Minibinder mutations against a Polynucleobacter L,D-transpeptidase

The target is an L,D-transpeptidase from Polynucleobacter.

Target sequence: MALASITSAAHYLDNHIDLSRDARNLAAWVIDSANNQDLPFIIIDKKEAKVFIFRPNGTFLASSPALIGRKIGDDITPGVGQKRLAEISIEERTTPAGRYLAGLGTSIDKSELVWIDYESGVSIHPVTTSNPSERRLERLASSRISDRRITYGCVNVSNRFYKEAIHPTFENSSAIVYILPEVHSIKTVFGAEADSFSHHE

Starting binder sequence: SLFELIEKVIDELLFEYLKKQPKMPPNEFILLQLADIIMDYLGDNYPPEDFKDEDELREILNEIIDDIVEEHKESIEEIYKKMKK

Predicted starting complex, target first:
Amino acid sequence: MALASITSAAHYLDNHIDLSRDARNLAAWVIDSANNQDLPFIIIDKKEAKVFIFRPNGTFLASSPALIGRKIGDDITPGVGQKRLAEISIEERTTPAGRYLAGLGTSIDKSELVWIDYESGVSIHPVTTSNPSERRLERLASSRISDRRITYGCVNVSNRFYKEAIHPTFENSSAIVYILPEVHSIKTVFGAEADSFSHHE
Amino acid sequence: SLFELIEKVIDELLFEYLKKQPKMPPNEFILLQLADIIMDYLGDNYPPEDFKDEDELREILNEIIDDIVEEHKESIEEIYKKMKK
């Protein structure tokens, strides 16, 4: 019986971090199945607007509030990249759910960021303050989850969290990023085994 | 507000500029990043009182967009190559 391995991951997570049910079940499945392939992994929980970082062995490293896409949704709209920013509707400003191999890279100004998916243009980067009317620093500090929905789809974290947790995670490694769905099911995005893990056997 | 006007004019002028470039078609990520760079440049180099007139703002932006895009041209083209994979 594999009770110890399944029980151990779920027991560890329940005793060490405050995860949503979906994030906890996904993390337990990742650890038990080694889906992260011995890489660090990150869970982005869109319902909570939070980022969670785990070491390759599944131990918790750090977490932070995050800014995410303004619209609740799990899919990239085809053709959105070909529009003026003013023509991108709110419905098209989503952070896409999925499993991504992410890595350190640079933006056009050579500043560092983490590329989640080049094709869709999704990244993790320090919060931007170029537009003060968006109040991104205030939003990031807010306890209201809905206040943290502002981006076109990228994931923003505080400069401190980026420097102290994100950068060190990627400095000498890629990582697997799991963006949890908020509309689709876990089964649709990650498969049946991830969906049923908490009630296994 | 002044920032809303600046954003609107940047979006318009930058999109039209990129449409004319052979290797830099408009793209959401590129537009967002260039707009942020231009906003920071304006904040660093022009006091807010210089932007109370939309025509003056357009004049300033027409002078600097070419320089800013050209400064970052190689990086932009490199990112586009990665996006097409």

All structures and binding outcomes here are predictions from a modeled interface, not measurements.

1. The binder is modified through E12R+L31F+I37V, and its predicted affinity falls. In the starting design, Glu12 grazes the target's Arg84, Leu31 packs against target Leu85, and Ile37 rests on target Ile108 and Asp109. The candidate has no reliable pose. Charge repulsion from Arg84, crowding at Leu85 and reduced cover of Ile108 are all possible causes.

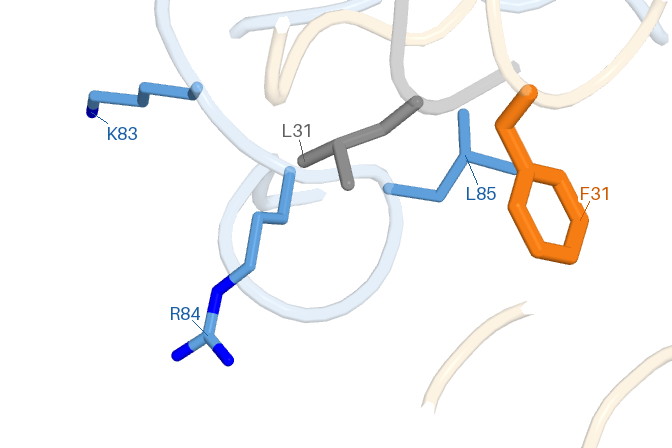
Close-up of L31F near target Lys83, Arg84 and Leu85, with the old side chain gray, the new one orange and target residues blue. Each close-up shows one of several predicted models, with close polar atoms joined by dashes; a bond that most other predictions lack is treated as absent in the text.

2. Calculations indicate that H72V disfavors complex formation. The binder's His72, on helix 4, hydrogen-bonds to the backbone of target Ile108 and lies against Asp109. The candidate cannot be placed confidently, but valine is shorter and has no polar side-chain atoms, so it probably suits this spot less well.

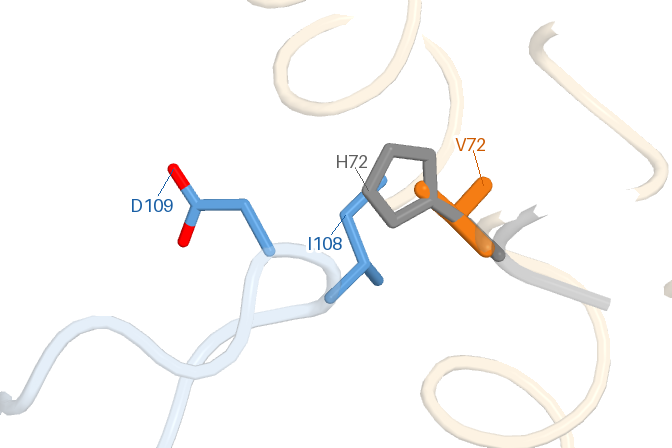
H72V laid onto the earlier design's pose, beside target Ile108 and Asp109.

3. Following L31T+S75A+M83V, the binder is predicted to bind more weakly. Threonine offers less hydrophobic surface than Leu31 presents to target Leu85, and alanine lacks the hydroxyl with which Ser75 bonds to the target's Ile108 backbone. Binder Met83 only brushes the target. With no dependable pose, the cause is unresolved, and the starting sequence remains the working design.

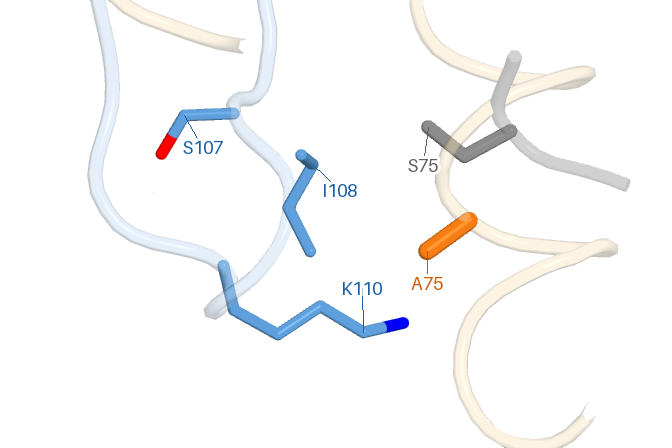
S75A with target Ser107, Ile108 and Lys110.

4. With E28S, predicted affinity rises sharply. Glu28, on binder helix 2, packs against target Ile88 and Tyr152 and makes a backbone-to-backbone hydrogen bond with Gly81. Serine keeps that bond and sits against Gly81 itself. Nearby, binder Phe29 trades target Leu113 for Gly121, while Gln33 and His72 lose hydrogen bonds to target Ser107 and Ile108. A small, neutral side chain may fit this close backbone approach better than a long, charged one. This candidate becomes the working design.

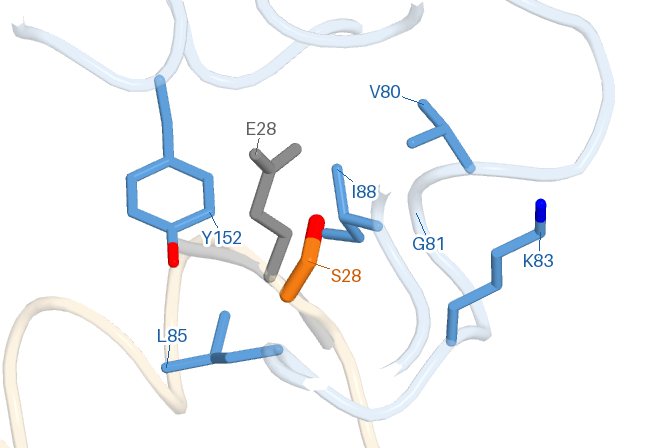
E28S among target Val80, Gly81, Lys83, Leu85, Ile88 and Tyr152.

5. In the calculations, M83R strongly disfavors the complex. The binder's Met83 packs on target Tyr118 in the working design. Arginine keeps that contact and adds hydrogen bonds to the backbones of Tyr118 and Glu119, but binder Phe29 shifts from target Trp115 to Ser120. The new bonds may not repay the lost aromatic packing.

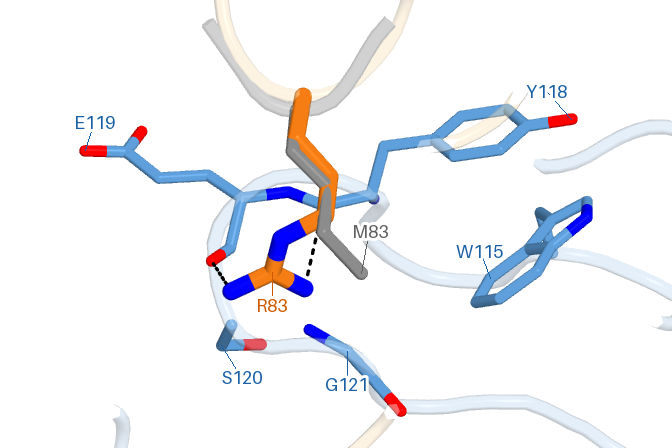
M83R near target Trp115, Tyr118, Glu119, Ser120 and Gly121.

6. After Q33A+L34M+M83Y, modeled binding is much weaker. The binder's Gln33 packs on target Ser107 and Ile108 and bonds to the Ile108 backbone, Leu34 also touches Ile108, and Met83 meets Tyr118. The candidate yields no trustworthy pose. Alanine cannot make the glutamine's side-chain bond, though either of the other mutations could also be responsible.

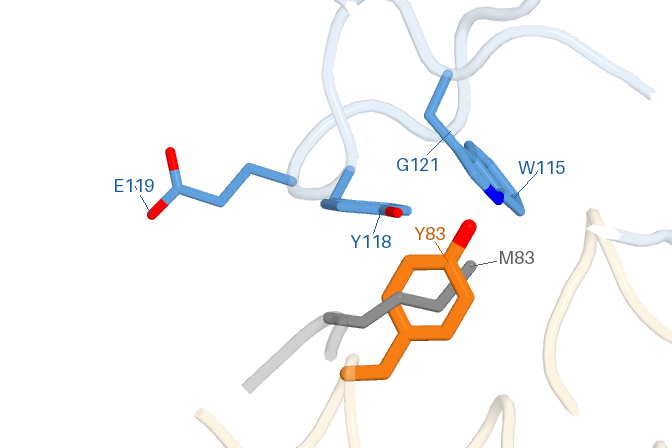
M83Y near target Trp115, Tyr118, Glu119 and Gly121.

7. H72I brings a steep fall in predicted affinity. Histidine here packs on target Ile108 and Asp109, whereas isoleucine reaches only Ile108. Farther away, binder Asp36 and Asp40 lose their hydrogen bonds to target Ser130. Together with H72V, this suggests that a branched hydrophobic residue is a poor substitute for the polar ring beside Asp109.

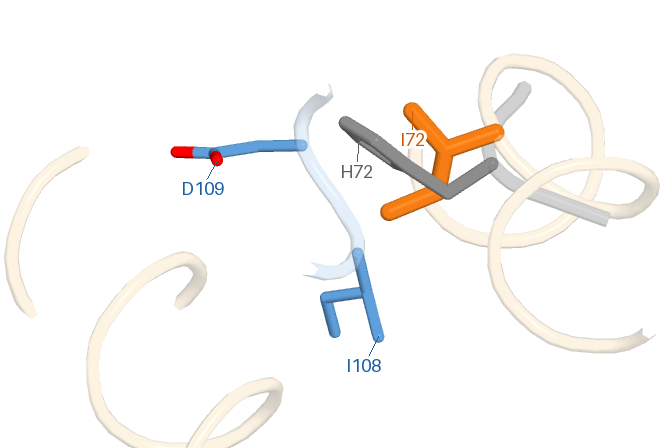
H72I beside target Ile108 and Asp109.

8. The calculations find S28H+L32I+I79T highly unfavorable for the complex. In the working design, Ser28 lies against target Gly81, Leu32 against Leu85 and Tyr152, and Ile79 against Ile108 and Trp115. The candidate's pose is too uncertain to interpret. Histidine adds bulk near the target backbone, isoleucine reshapes one hydrophobic contact and threonine makes another more polar, and any of these could hurt.

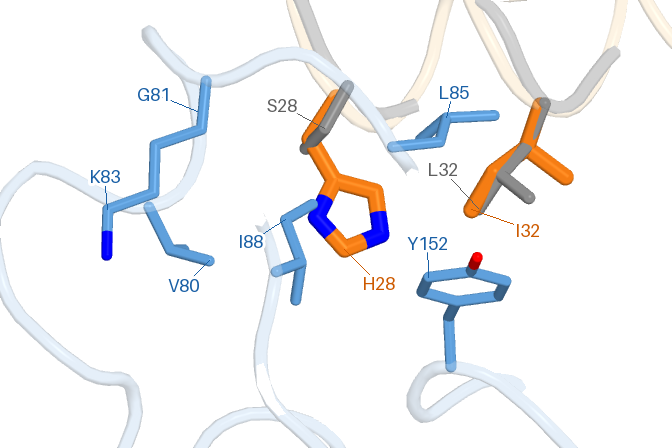
S28H and L32I among target Val80, Gly81, Lys83, Leu85, Ile88 and Tyr152.

9. Following E12Q+I37M+I79L, the binder is expected to bind far more weakly. Gln12 scarcely reaches target Arg84, where glutamate packed. Met37 retains target Ile108 and Asp109, and Leu79 adds Tyr118 to its Ile108 and Trp115 contacts. Although binder Ser28 gains a bond to the target's Val80 backbone, Phe29 leaves Trp115, and Asp36 and Asp40 lose their bonds to Ser130. These indirect losses may outweigh the gains.

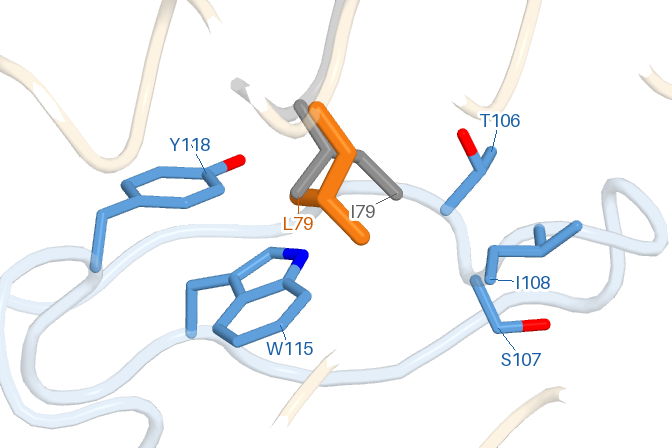
I79L with target Thr106, Ser107, Ile108, Trp115 and Tyr118.

10. Modifying the binder through F3E+R58E+M83F lowers its predicted affinity greatly. Phe3, on helix 1, packs on target Pro132 and Ser133, which glutamate only skims. Binder position 58 has no steady contact either way, and Phe83 meets target Tyr118 as methionine did. Binder His72 regains its bond to target Ile108, but at Ser130, Asp36 swaps its backbone bond for a side-chain one and Asp40 lets go. Losing the ring against Pro132 plausibly contributes.

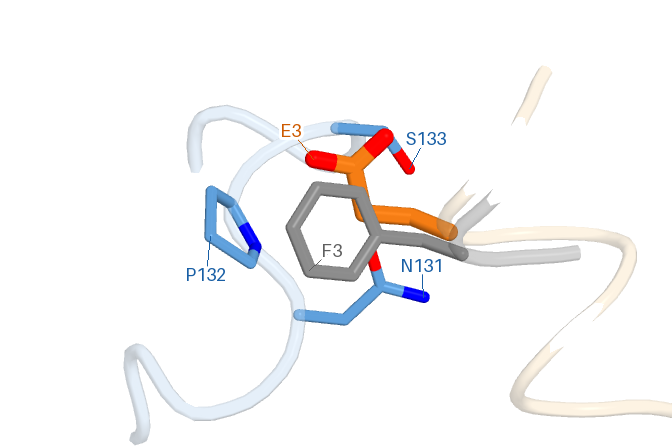
F3E near target Asn131, Pro132 and Ser133.

11. Calculations indicate that I76V is roughly neutral toward complex formation. Both side chains pack on target Ile108, and binder Ser28 picks up a bond to the target's Val80 backbone. Isoleucine's extra carbon appears dispensable here. The working design keeps Ile76.

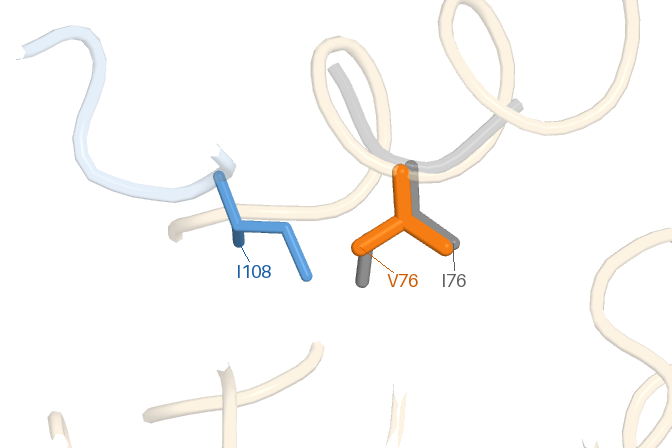
I76V against target Ile108.

12. Following F3Y+E4D+Q33E, the binder is predicted to bind more strongly. Tyr3 keeps a ring on target Pro132 but leaves Ser133. Glu4 had no steady contact, whereas the shorter Asp4 hydrogen-bonds to target Asn131 and Ser133. Glu33 reproduces the contacts of glutamine. Binder Ser1 and Ser28 gain bonds to target Ser133 and Val80, respectively, while Glu7 loses its bond to Asn131. The new bonds at the binder's N-terminus may explain the gain, though no mutation is tested alone. All three are carried forward.

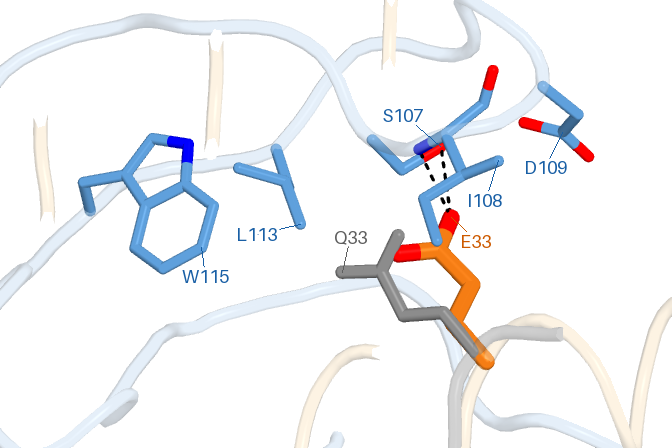
Q33E with target Ser107, Ile108, Asp109, Leu113 and Trp115.

13. With K8E+F29I+E33Q, predicted affinity rises. Ile29 packs on target Trp115, as phenylalanine did, and also on Gly121. Glu8, like the lysine before it, only grazes target Arg84, though its charge is now complementary. The restored Gln33 keeps the same contacts while removing a negative charge near target Asp109. Binder Glu7 recovers its bond to target Asn131, and Ser28 loses the one to Val80. Packing and charge may both help, and this candidate becomes the working design.

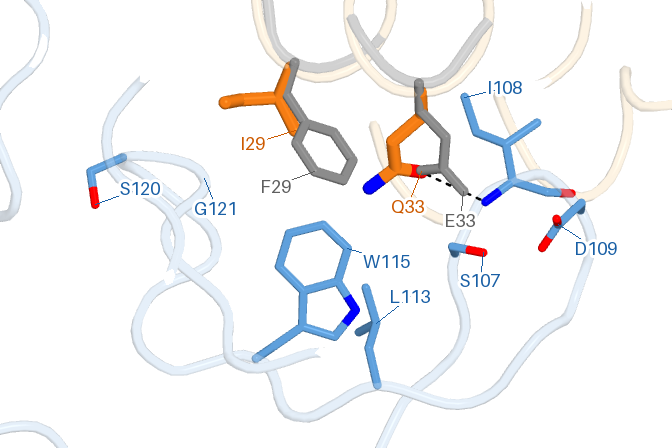
E33Q and F29I with target Ser107, Ile108, Asp109, Leu113, Trp115, Ser120 and Gly121.

14. By calculation, S28Q+L32I+M39Y strongly disfavors the complex. Gln28 keeps the bond to target Gly81 and extends to Ile88, while Ile32 retains Leu85 and Tyr152. Tyr39 adds a Pro132 contact and an Asn131 hydrogen bond to methionine's packing on target Ser130 and Asn131. These contacts do not explain the drop. A preference for a small residue at binder position 28 would fit the Glu and His results, but both His28 and Gln28 come paired with L32I.

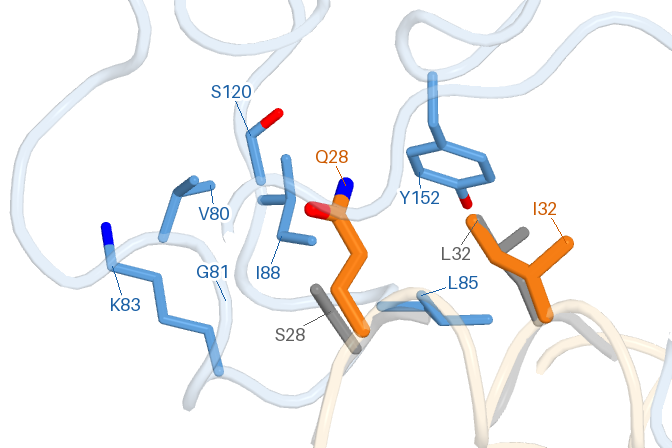
S28Q and L32I among target Val80, Gly81, Lys83, Leu85, Ile88, Ser120 and Tyr152.

15. After Y3K+E7P+Q33E, expected binding is far weaker. Lys3 gives up the packing on target Pro132, and Pro7 loses glutamate's bond to Asn131. Binder Ser1 and Asp4 also lose their bonds to this target loop, perhaps because proline distorts helix 1. Glu33 again matches the contacts of glutamine, so the N-terminal mutations are the likelier cause.

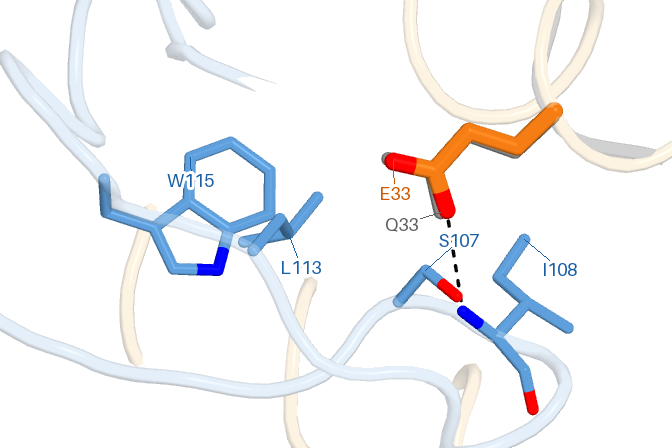
Q33E with target Ser107, Ile108, Leu113 and Trp115.

16. The binder is modified through D11T+F15Y+M39R, and its predicted affinity falls. Asp11 forms a salt bridge with target Arg84 and bonds to the backbones of Leu85 and Ala86, whereas threonine only packs on Leu85. Tyr15 stays on Arg84, and Arg39 adds a bond to target Ser130. Binder Glu16 now pairs with Arg84, but Lys19 brings a like charge close to it, and Ser1 and Asp4 lose their bonds. The missing Asp11 network probably contributes.

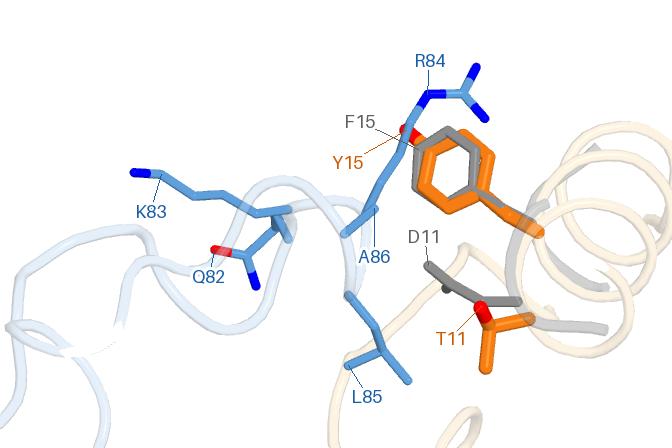
D11T and F15Y with target Gln82, Lys83, Arg84, Leu85 and Ala86.

The best design overall is candidate 13, which differs from the start by F3Y+E4D+K8E+E28S+F29I. Its modeled interface is confident, and it is predicted to bind far more strongly than the starting design.

Final binder sequence: SLYDLIEEVIDELLFEYLKKQPKMPPNSIILLQLADIIMDYLGDNYPPEDFKDEDELREILNEIIDDIVEEHKESIEEIYKKMKK

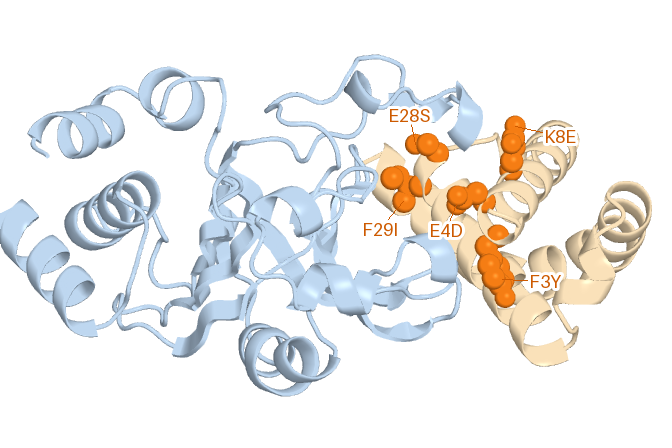
The whole final complex, with the target pale blue, the binder pale orange and side chains that differ from the start as orange spheres.

The predictions favor a small residue at binder position 28, where the backbone bonds to target Gly81; serine there gives the only gain traced to a single mutation. They also favor hydrophobic cover for target Ile108, supplied by binder Ile30, Leu34, Ile37, Ile76 and Ile79, with valine tolerated at 76. Polar Gln33, His72 and Ser75 complete that patch by bonding to the target backbone. Binder Leu31 and Leu32 cover target Leu85, and Ile29 meets Trp115.

On helix 1, the favored designs have an aromatic ring at position 3 against target Pro132, Asp4 bonding to Asn131 and Ser133, and Asp11 pairing with Arg84. On helix 2, they keep Asp36 and Asp40 bonded to target Ser130. Support for these choices comes mostly from combined mutations and retained contacts.

The predictions argue against valine or isoleucine at binder position 72 and arginine at 83. More tentatively, they disfavor bulk at 28, charge at 3, proline at 7 and loss of the carboxylate at 11. An added contact is not enough on its own, since several candidates gain one and still have lower predicted affinity.